# Reading an antibody interface: a DUF2442 protein

The target is a DUF2442 domain-containing protein from Mucilaginibacter, possibly just one domain of it. The site consists mostly of strands and loops, mixing hydrophobic and charged side chains.

Target sequence: MESETPSFRFALEYAGESVNCEVVMKSACYDILFDDRWMASIEHTDDFTWIQASGVILPESIIDEIGLRVESEYK

Starting antibody Fv: VH: QVQLVQSGSELKKPGASVKVSCKASGYTFTDYAINWVRQAPGQGLEWMGWINTRYGKPTYAQGFTGRFVFSLDTSVSTAYLQISSLKAEDTAVYYCARIDLLLDSSGKFAIVMDVWGQGTTVTVSS VL: DIQMTQSPSTLSASVGDRVTITCRASQSIKSDLAWYQQKPGKAPKLLIYKASTLQSGVPSRFSGSGSGTEFTLTISSLQPDDFATYYCQQDYGELYTFGQGTKLEIK

A model of the two together, with the target as the first chain:
């Protein structure tokens, strides 16, 4: 696991629970952690959408919300 | 009922190819990733990797990045494992299993393989 | 890869015995560990997830404990149906791994 990478955290509502969502920037994707547990990775597509590259299948609305936070955080 | 039903046993010669199917029913196929797990005769379970059923993107464990290909046909809720250039060491039972997200007693998320196919025996003999 | 090491590899026991199987991770996996039971010719069956939570339908004589790198599966009073092979499995990382298994045999 690579640890020399930018990351940020925010509170996310999922399945009736508030989770601490951490986003870790990698060379080709972003790793998504809920309460420090790795859940998935997501990728930005060429047409400004987000797709899930690996991990647990999360609802598309959650992937989109995380993607918007990535875009806001890293412009 | 939630279930995964795999294709039947295969007997192959070295150098041939095999394609194992894993058909899901009783749930929305694209909401759960599918794992593949190998068990050689008399050996333990070996995680081969998984495939994201929404986007068709596979992830392979080390040692399975060559001759092993995961694929999908979402129109029939089916995952496939294809093994090319078969070797005697590929003789094994191959399982598919779905990844589910559950809540533990503290309300924290847990990842499990809760539903397994019955297994497909692939035998490679010269 | 995160390596999972089980001990013992084989365990002989009698009905009614209390048995303990251990699983050690090569690095901390917090509590991201599951236990599976497998009988000959059958697919594995989930027993315990997140180290200590019993799957629905699993008898209460099964329990799990541990965190970090050391985990145990305990059967408080062994029943005839419990003779099987047991596997631990970590789901902490993107790449999962199983322990090598512990075969529980009739003494």
């Amino acid at each position: 696991m690579e640890s020399e990478t930018p990351s940020f955290r925010f509170a996310l509502e999922y399945a009736g629970e508030s989770v601490n969502c951490e986003v870790v920037m990698k060379s080709a994707c972003y790793d998504i952690l809920f309460d420090d547990r790795w859940m998935a990775s997501i990728e930005h597509t060429d047409d400004f959408t987000w797709i899930q590259a690996s991990g647990v299948i999360l609802p598309e609305s959650i992937i989109d919300e995380i993607g918007l936070r990535v875009e806001s955080e890293y412009k | 009922q939630v279930q995964l039903v795999q294709s039947g046993s295969e007997l192959k010669k070295p150098g041939a190819s095999v394609k194992v199917s894993c058909k899901a029913s009783g749930y929305t196929f694209t909401d759960y990733a599918i794992n593949w797990v190998r068990q050689a005769p008399g050996q333990g379970l070996e995680w081969m990797g998984w495939i994201n059923t929404r986007y068709g993107k596979p992830t392979y464990a080390q040692g399975f990045t060559g001759r092993f290909v995961f694929s999908l046909d979402t129109s029939v809720s089916t995952a496939y494992l294809q093994i090319s250039s078969l070797k005697a060491e590929d003789t094994a039972v191959y399982y598919c299993a779905r990844i589910d997200l559950l809540l533990d007693s503290s309300g924290k998320f847990a990842i499990v393989m809760d539903v397994w196919g019955q297994g497909t025996t692939v035998t490679v003999s010269s | 890869d995160i390596q999972m090491t089980q001990s013992p590899s084989t365990l002989s026991a009698s009905v009614g015995d209390r048995v303990t199987i251990t699983c050690r991770a090569s690095q901390s996996i917090k509590s991201d560990l599951a236990w599976y039971q497998q009988k000959p010719g059958k697919a594995p069956k989930l027993l315990i997830y997140k180290a200590s939570t019993l799957q629905s339908g699993v008898p209460s004589r099964f329990s799990g404990s541990g965190s970090g790198t050391e985990f145990t599966l305990t059967i408080s009073s062994l029943q005839p149906d419990d003779f099987a092979t047991y596997y631990c499995q970590q789901d902490y990382g993107e790449l999962y791994t199983f322990g090598q298994g512990t075969k529980l045999e009739i003494k």

Binder residues are marked HC (heavy chain) or LC (light chain), and unmarked residues belong to the target. Numbering is sequential along each chain. All structures and binding effects are computed, and none has been tested experimentally. Each trial modifies the working design, the best so far, and is compared with it.

## Trial 1

Q: HC Asn52 hydrogen-bonds to the Gln52 backbone and touches Ile57, while LC Asp91 holds Arg37 by a salt bridge and a backbone hydrogen bond. Would changing HC asparagine 52 to leucine and LC aspartate 91 to glutamate raise or lower binding?

A: Lower it, the model predicts. No reliable pose emerges, so the new contacts are unknown. Either substitution could disturb a polar contact.

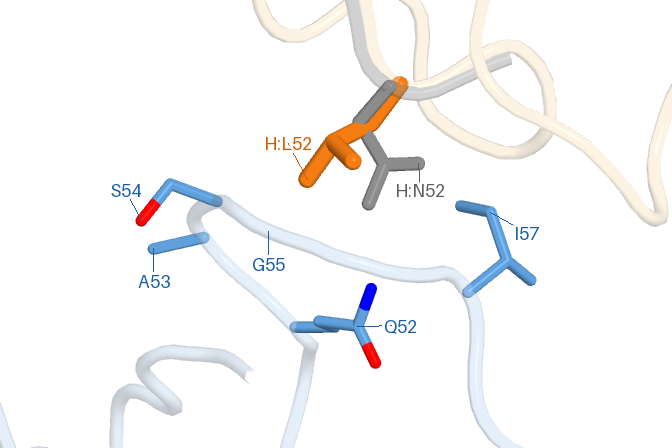
HC asparagine 52 to leucine, overlaid on the earlier pose near Gln52, Gly55 and Ile57, with the old side chain gray, the new orange and target residues blue. The close-ups each come from a single predicted structure, whose polar contacts are dashed; the text counts only contacts that most of the models share.

## Trial 2

Q: HC Ile111 rests against Arg37 and Val56. Is HC isoleucine 111 to methionine bad news for binding?

A: No, the prediction is about neutral. Methionine keeps both contacts and adds Trp38 and Met39, while HC Leu103 meets Glu17. The extra contacts bring no clear benefit, and isoleucine stays.

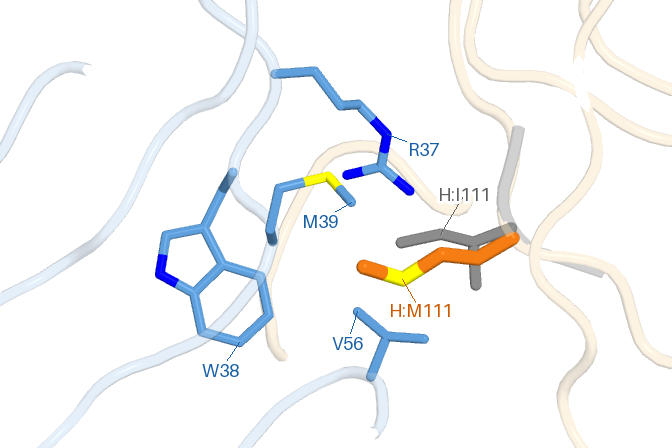
HC isoleucine 111 to methionine, with Arg37, Trp38, Met39 and Val56.

## Trial 3

Q: HC Thr53 grazes Ile57, and HC Tyr55 lies against Ile51 and Gln52. Should changing both HC threonine 53 and HC tyrosine 55 to glutamate cause concern?

A: Yes, binding is predicted to worsen. HC Glu53 finds no lasting partner, and HC Glu55 keeps only Ile51. LC Tyr92 gains Arg37, but HC Leu101 loses Tyr14. Losing the ring or adding negative charge to an acidic target may be responsible.

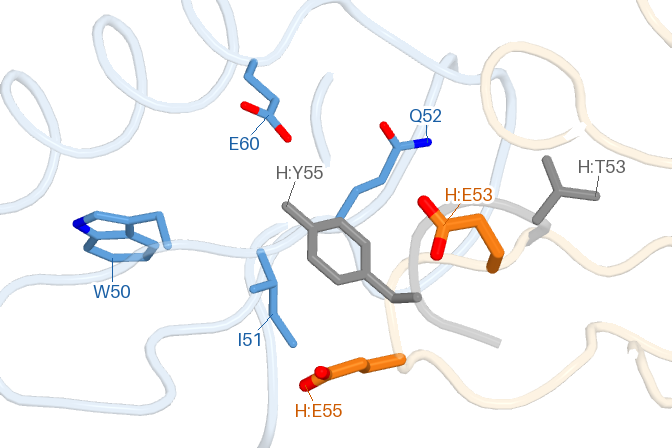
HC threonine 53 and HC tyrosine 55 to glutamate, with Trp50, Ile51, Gln52 and Glu60.

## Trial 4

Q: LC Asp32 touches Arg37 and forms a salt bridge with it. Would LC aspartate 32 to glutamate raise or lower binding?

A: Raise it, according to the model, and it enters the working design. The longer acid makes the same contacts, so they do not explain the gain.

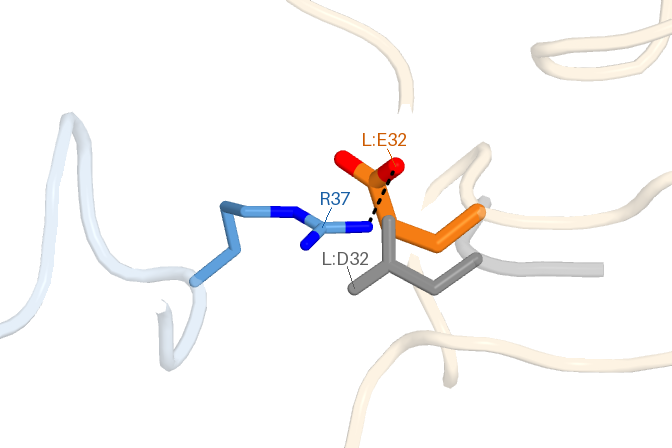
LC aspartate 32 to glutamate, with Arg37.

## Trial 5

Q: HC Trp50 sits against Trp38, Gly55 and Val56, while HC Leu103 has no consistent partner. Are HC tryptophan 50 to asparagine and HC leucine 103 to glutamine bad news?

A: No, predicted binding rises, and both are kept. HC Asn50 makes no lasting contact, HC Gln103 brushes Tyr14, Ala15 and Glu17, and LC Lys30 meets Asp36. Removing a bulky ring may let the loops settle, or glutamine may suit an exposed edge.

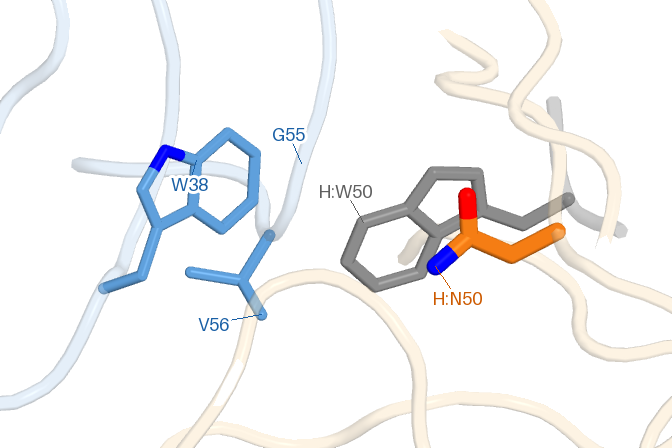
HC tryptophan 50 to asparagine, with Trp38, Gly55 and Val56.

## Trial 6

Q: HC Thr53 skims Ile57, and LC Glu94 leans on Trp38. Should HC threonine 53 to valine with LC glutamate 94 to methionine cause concern?

A: No, predicted binding hardly moves, and neither is adopted. Both new residues keep the old contacts. HC Asn52 trades Ile57 for Ala53 and a hydrogen bond to the Gly55 backbone, while LC Tyr92 loses a backbone bond to Trp38. These shifts may cancel.

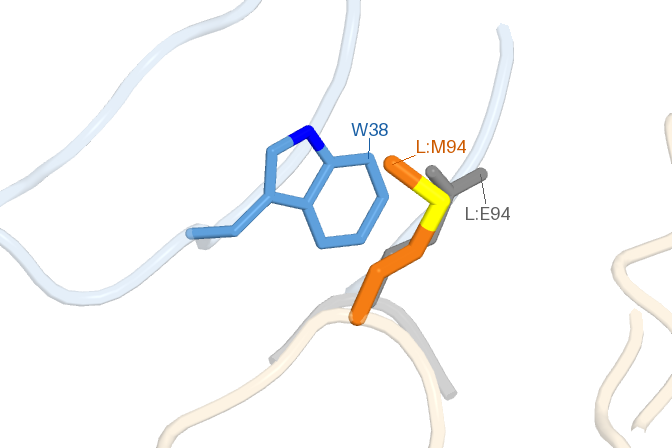
LC glutamate 94 to methionine, with Trp38.

## Trial 7

Q: HC Arg54 touches Ile57 and forms a salt bridge with Glu60, while LC Gly93 only grazes Trp38. Would HC arginine 54 to leucine with LC glycine 93 to tyrosine raise or lower binding?

A: Raise it, the model predicts, and both carry forward. Leucine keeps Ile57 without the salt bridge. Tyrosine lies against Trp38 and Asp31 and hydrogen-bonds to the latter, plausibly filling space that glycine leaves empty. Nearby, LC Lys30 and LC Tyr92 release Asp36, and the LC Tyr92 backbone bonds to Arg37. HC Leu101 regains Tyr14, and HC Phe109 adds Met39.

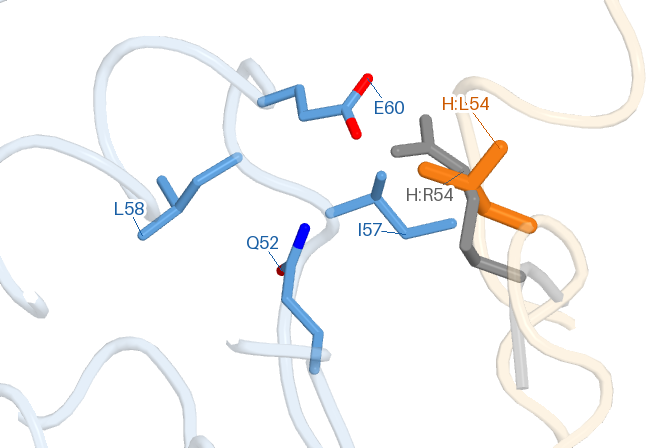
HC arginine 54 to leucine, with Gln52, Ile57, Leu58 and Glu60.

## Trial 8

Q: HC Asn52 contacts Ile57, and LC Tyr93 touches Trp38 and hydrogen-bonds to Asp31. Are HC asparagine 52 to serine and LC tyrosine 93 to tryptophan bad news?

A: Yes, modelled binding suffers. Serine only brushes Gln52 and Ile57. Tryptophan adds Leu33 but lacks the hydrogen bond to Asp31, while LC Glu94 leaves Ser54 and nears the like-charged Asp31. The lost hydrogen bonds may outweigh the added packing, though neither substitution is tested alone.

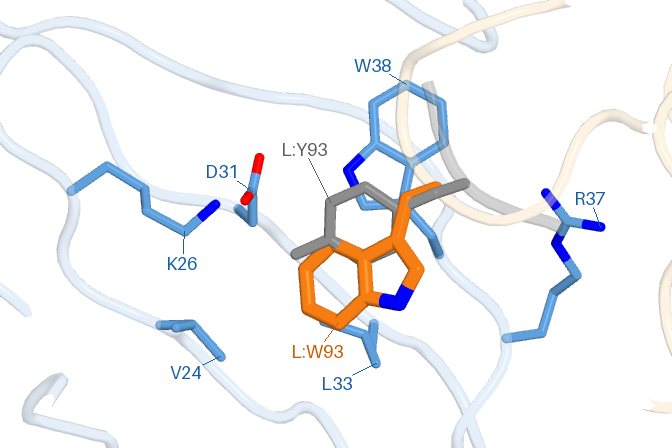
LC tyrosine 93 to tryptophan, with Lys26, Asp31, Leu33 and Trp38.

## Trial 9

Q: HC Ile99 lightly touches Val56. Should HC isoleucine 99 to phenylalanine cause concern?

A: Yes, binding is predicted to weaken. The ring merely grazes Gly55, LC Tyr92 loses its backbone bond to Arg37, and LC Glu94 leaves Ser54. A bulky ring here may displace the neighboring light-chain loop.

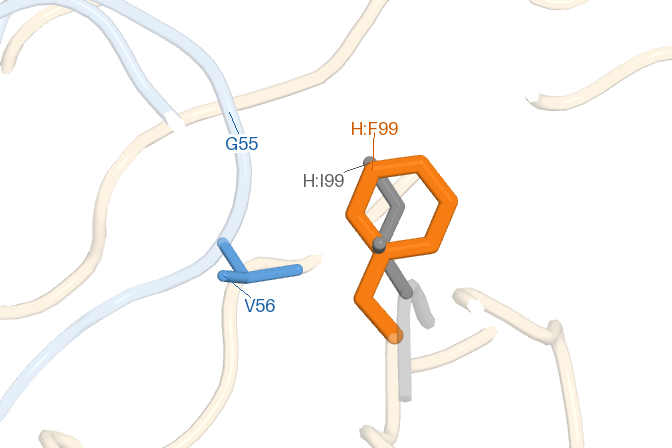
HC isoleucine 99 to phenylalanine, with Gly55 and Val56.

## Trial 10

Q: HC Tyr55 lies against Ile51 and Gln52. Would HC tyrosine 55 to phenylalanine raise or lower binding?

A: Lower it sharply, in the prediction. The ring keeps both contacts, yet LC Tyr92 loses its bond to Arg37 and LC Tyr93 its packing against Asp31. Only a hydroxyl is removed, so that group appears important, although the local contacts do not show why.

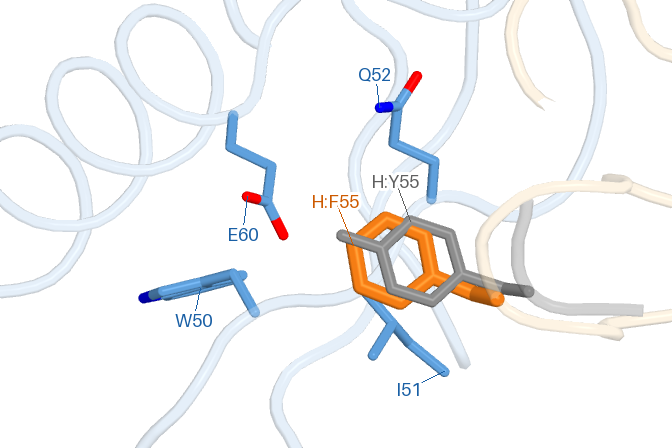
HC tyrosine 55 to phenylalanine, with Trp50, Ile51, Gln52 and Glu60.

## Trial 11

Q: HC Lys57 pairs with Glu43 and touches Ala53, while LC Tyr93 engages Asp31 and Trp38. Are HC lysine 57 to glutamate and LC tyrosine 93 to arginine bad news?

A: Yes, predicted binding falls. Glutamate keeps Ala53 but faces Glu43 with a like charge. Arginine loses Asp31 and only skims Leu33, Asp36 and Trp38, while LC Glu94 nears Asp31. Both repulsion and lost packing could contribute.

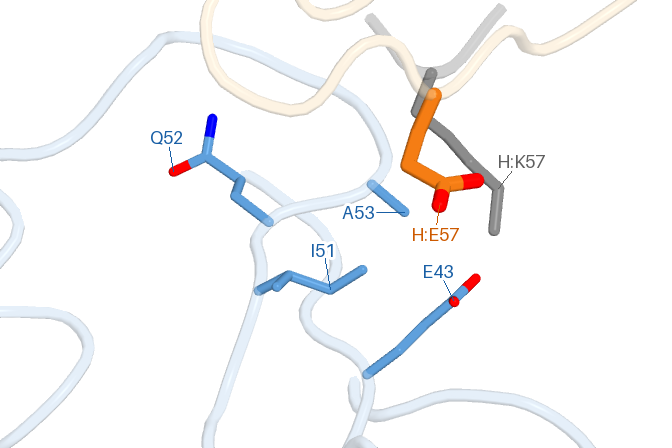
HC lysine 57 to glutamate, with Glu43, Ile51, Gln52 and Ala53.

## Trial 12

Q: HC Ile99 brushes Val56, and LC Glu32 touches Arg37 and forms a salt bridge with it. Should HC isoleucine 99 to leucine with LC glutamate 32 to aspartate cause concern?

A: No, binding is expected to improve, and both join the working design. Leucine settles against Val56, aspartate keeps the salt bridge, and LC Lys30 hydrogen-bonds to the Asp36 backbone. Since the return to aspartate undoes the favorable trial 4, leucine's fit is a plausible cause, but it is not tested alone.

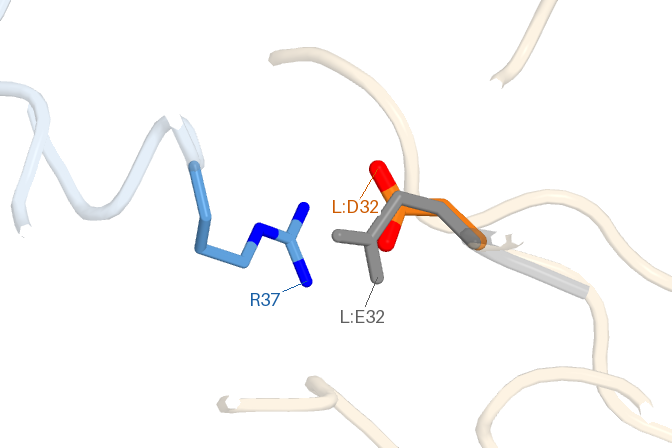
LC glutamate 32 to aspartate, with Arg37.

## Trial 13

Q: HC Phe109 nestles among Tyr14, Val19, Phe34, Arg37 and Met39, and LC Asp32 pairs with Arg37. Would HC phenylalanine 109 to tyrosine with LC aspartate 32 to asparagine raise or lower binding?

A: Lower it greatly, the model predicts. Tyrosine hydrogen-bonds to the Tyr14 backbone and, through its own backbone, to Arg37, but loses Phe34 and Met39. Asparagine reduces the salt bridge to a hydrogen bond. Farther away, HC Tyr55 loses a hydrogen bond to Glu60 present in the working design. A hydroxyl in a hydrophobic patch and the missing charge are both plausible causes.

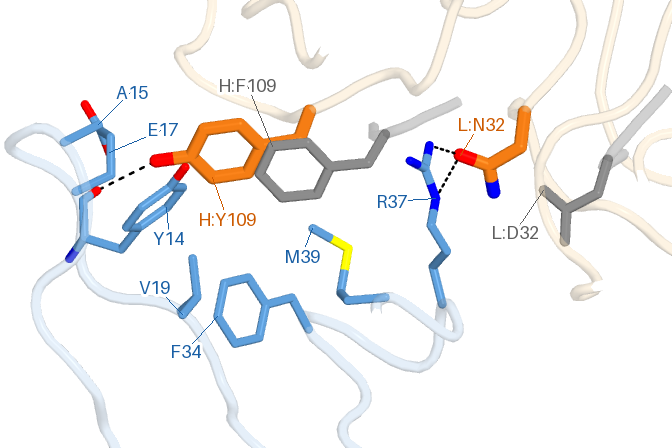
HC phenylalanine 109 to tyrosine and LC aspartate 32 to asparagine, with Tyr14, Val19, Phe34, Arg37 and Met39.

## Trial 14

Q: HC Leu54 rests on Ile57 and Glu60. Is HC leucine 54 to arginine bad news?

A: No, predicted binding is about level, so leucine stays. Arginine keeps both contacts and hydrogen-bonds to the Leu58 backbone, while LC Glu94 nears Asp31. This tolerance suggests that LC Tyr93 supplies most of the gain in trial 7, though the surrounding design differs.

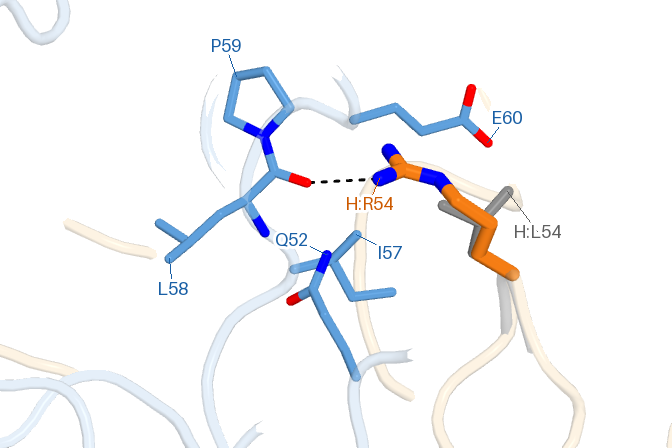
HC leucine 54 to arginine, with Ile57, Leu58 and Glu60.

## Trial 15

Q: HC Leu99 sits against Val56. Should HC leucine 99 to phenylalanine cause concern?

A: Yes, predicted binding drops steeply. The ring gives up Val56 and only brushes Gly55, HC Tyr55 loses its bond to Glu60, and LC Glu94 loses packing against Ser54. As in trial 9, phenylalanine seems to fit this space poorly.

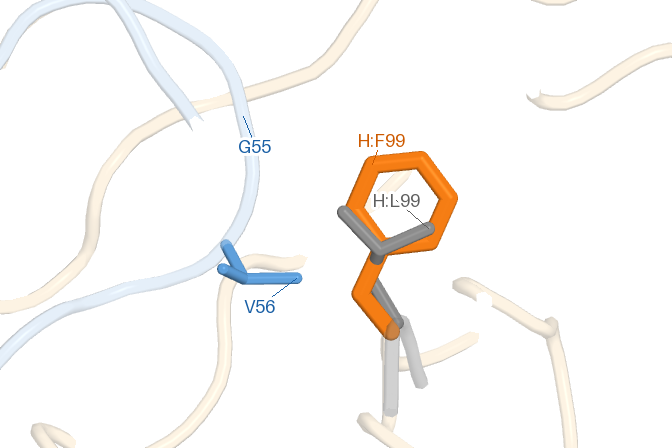
HC leucine 99 to phenylalanine, with Gly55 and Val56.

## Trial 16

Q: LC Lys30 hydrogen-bonds to the Asp36 backbone, and LC Asp91 holds Arg37 by a salt bridge and a backbone bond. Would LC lysine 30 to serine with LC aspartate 91 to leucine raise or lower binding?

A: Lower it, in the prediction. Serine has no lasting partner, and leucine keeps only the backbone bond. LC Tyr96 gains Trp38, but this apparently cannot offset the lost polar contacts.

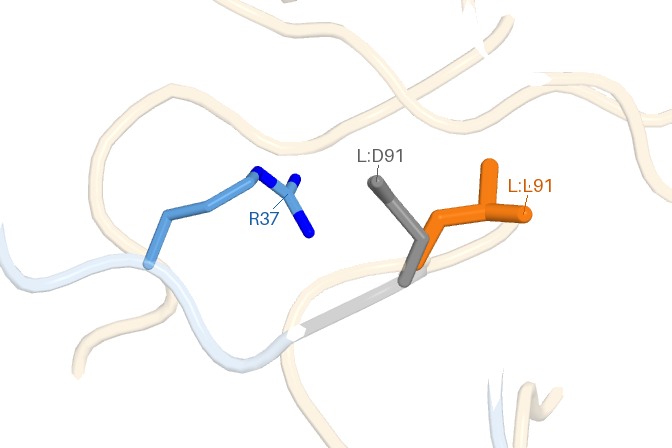
LC aspartate 91 to leucine, with Arg37.

## The resulting design

The best design comes from trial 12, with a confidently modelled interface and far better predicted binding than the start. It differs from the start at HC Asn50, HC Leu54, HC Leu99, HC Gln103 and LC Tyr93.

Final sequence: VH: QVQLVQSGSELKKPGASVKVSCKASGYTFTDYAINWVRQAPGQGLEWMGNINTLYGKPTYAQGFTGRFVFSLDTSVSTAYLQISSLKAEDTAVYYCARLDLLQDSSGKFAIVMDVWGQGTTVTVSS VL: DIQMTQSPSTLSASVGDRVTITCRASQSIKSDLAWYQQKPGKAPKLLIYKASTLQSGVPSRFSGSGSGTEFTLTISSLQPDDFATYYCQQDYYELYTFGQGTKLEIK

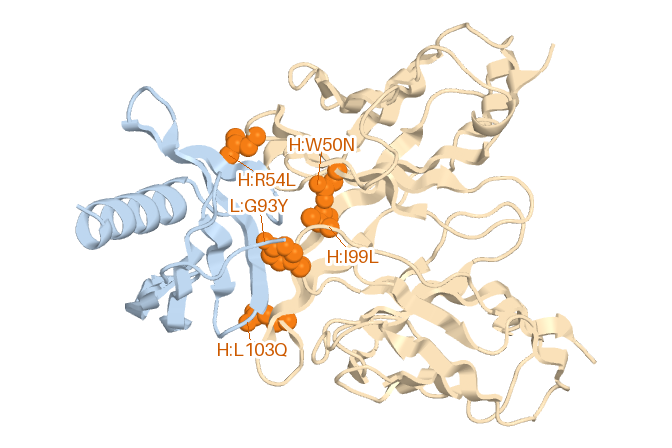
The final complex, with the target pale blue, the binder pale orange and side chains that differ from the start as orange spheres.

## What this target wants

The predictions favor a hydrophobic HC CDR3. HC Phe109 covers the patch around Tyr14, Val19, Phe34 and Met39, while HC Leu99, HC Leu101 and HC Ile111 gather around Val56. Methionine is tolerated at HC 111.

They also favor acids facing Arg37, with aspartate at LC 91 and either aspartate or glutamate at LC 32, and lysines at HC 57 and LC 30 for Glu43 and Asp36. Tyrosine suits two positions that combine packing with hydrogen bonding in the final model: HC 55, against Ile51, Gln52 and Glu60, and LC 93, against Trp38, Asp31 and Lys26. HC 54 accepts leucine or arginine.

The clearest things to avoid are phenylalanine at HC 99 and at HC 55, each unfavorable on its own. Paired substitutions also argue, less firmly, against replacing HC Asn52, HC Phe109 or LC Tyr93, neutralizing the acids beside Arg37, or placing an acid opposite Glu43.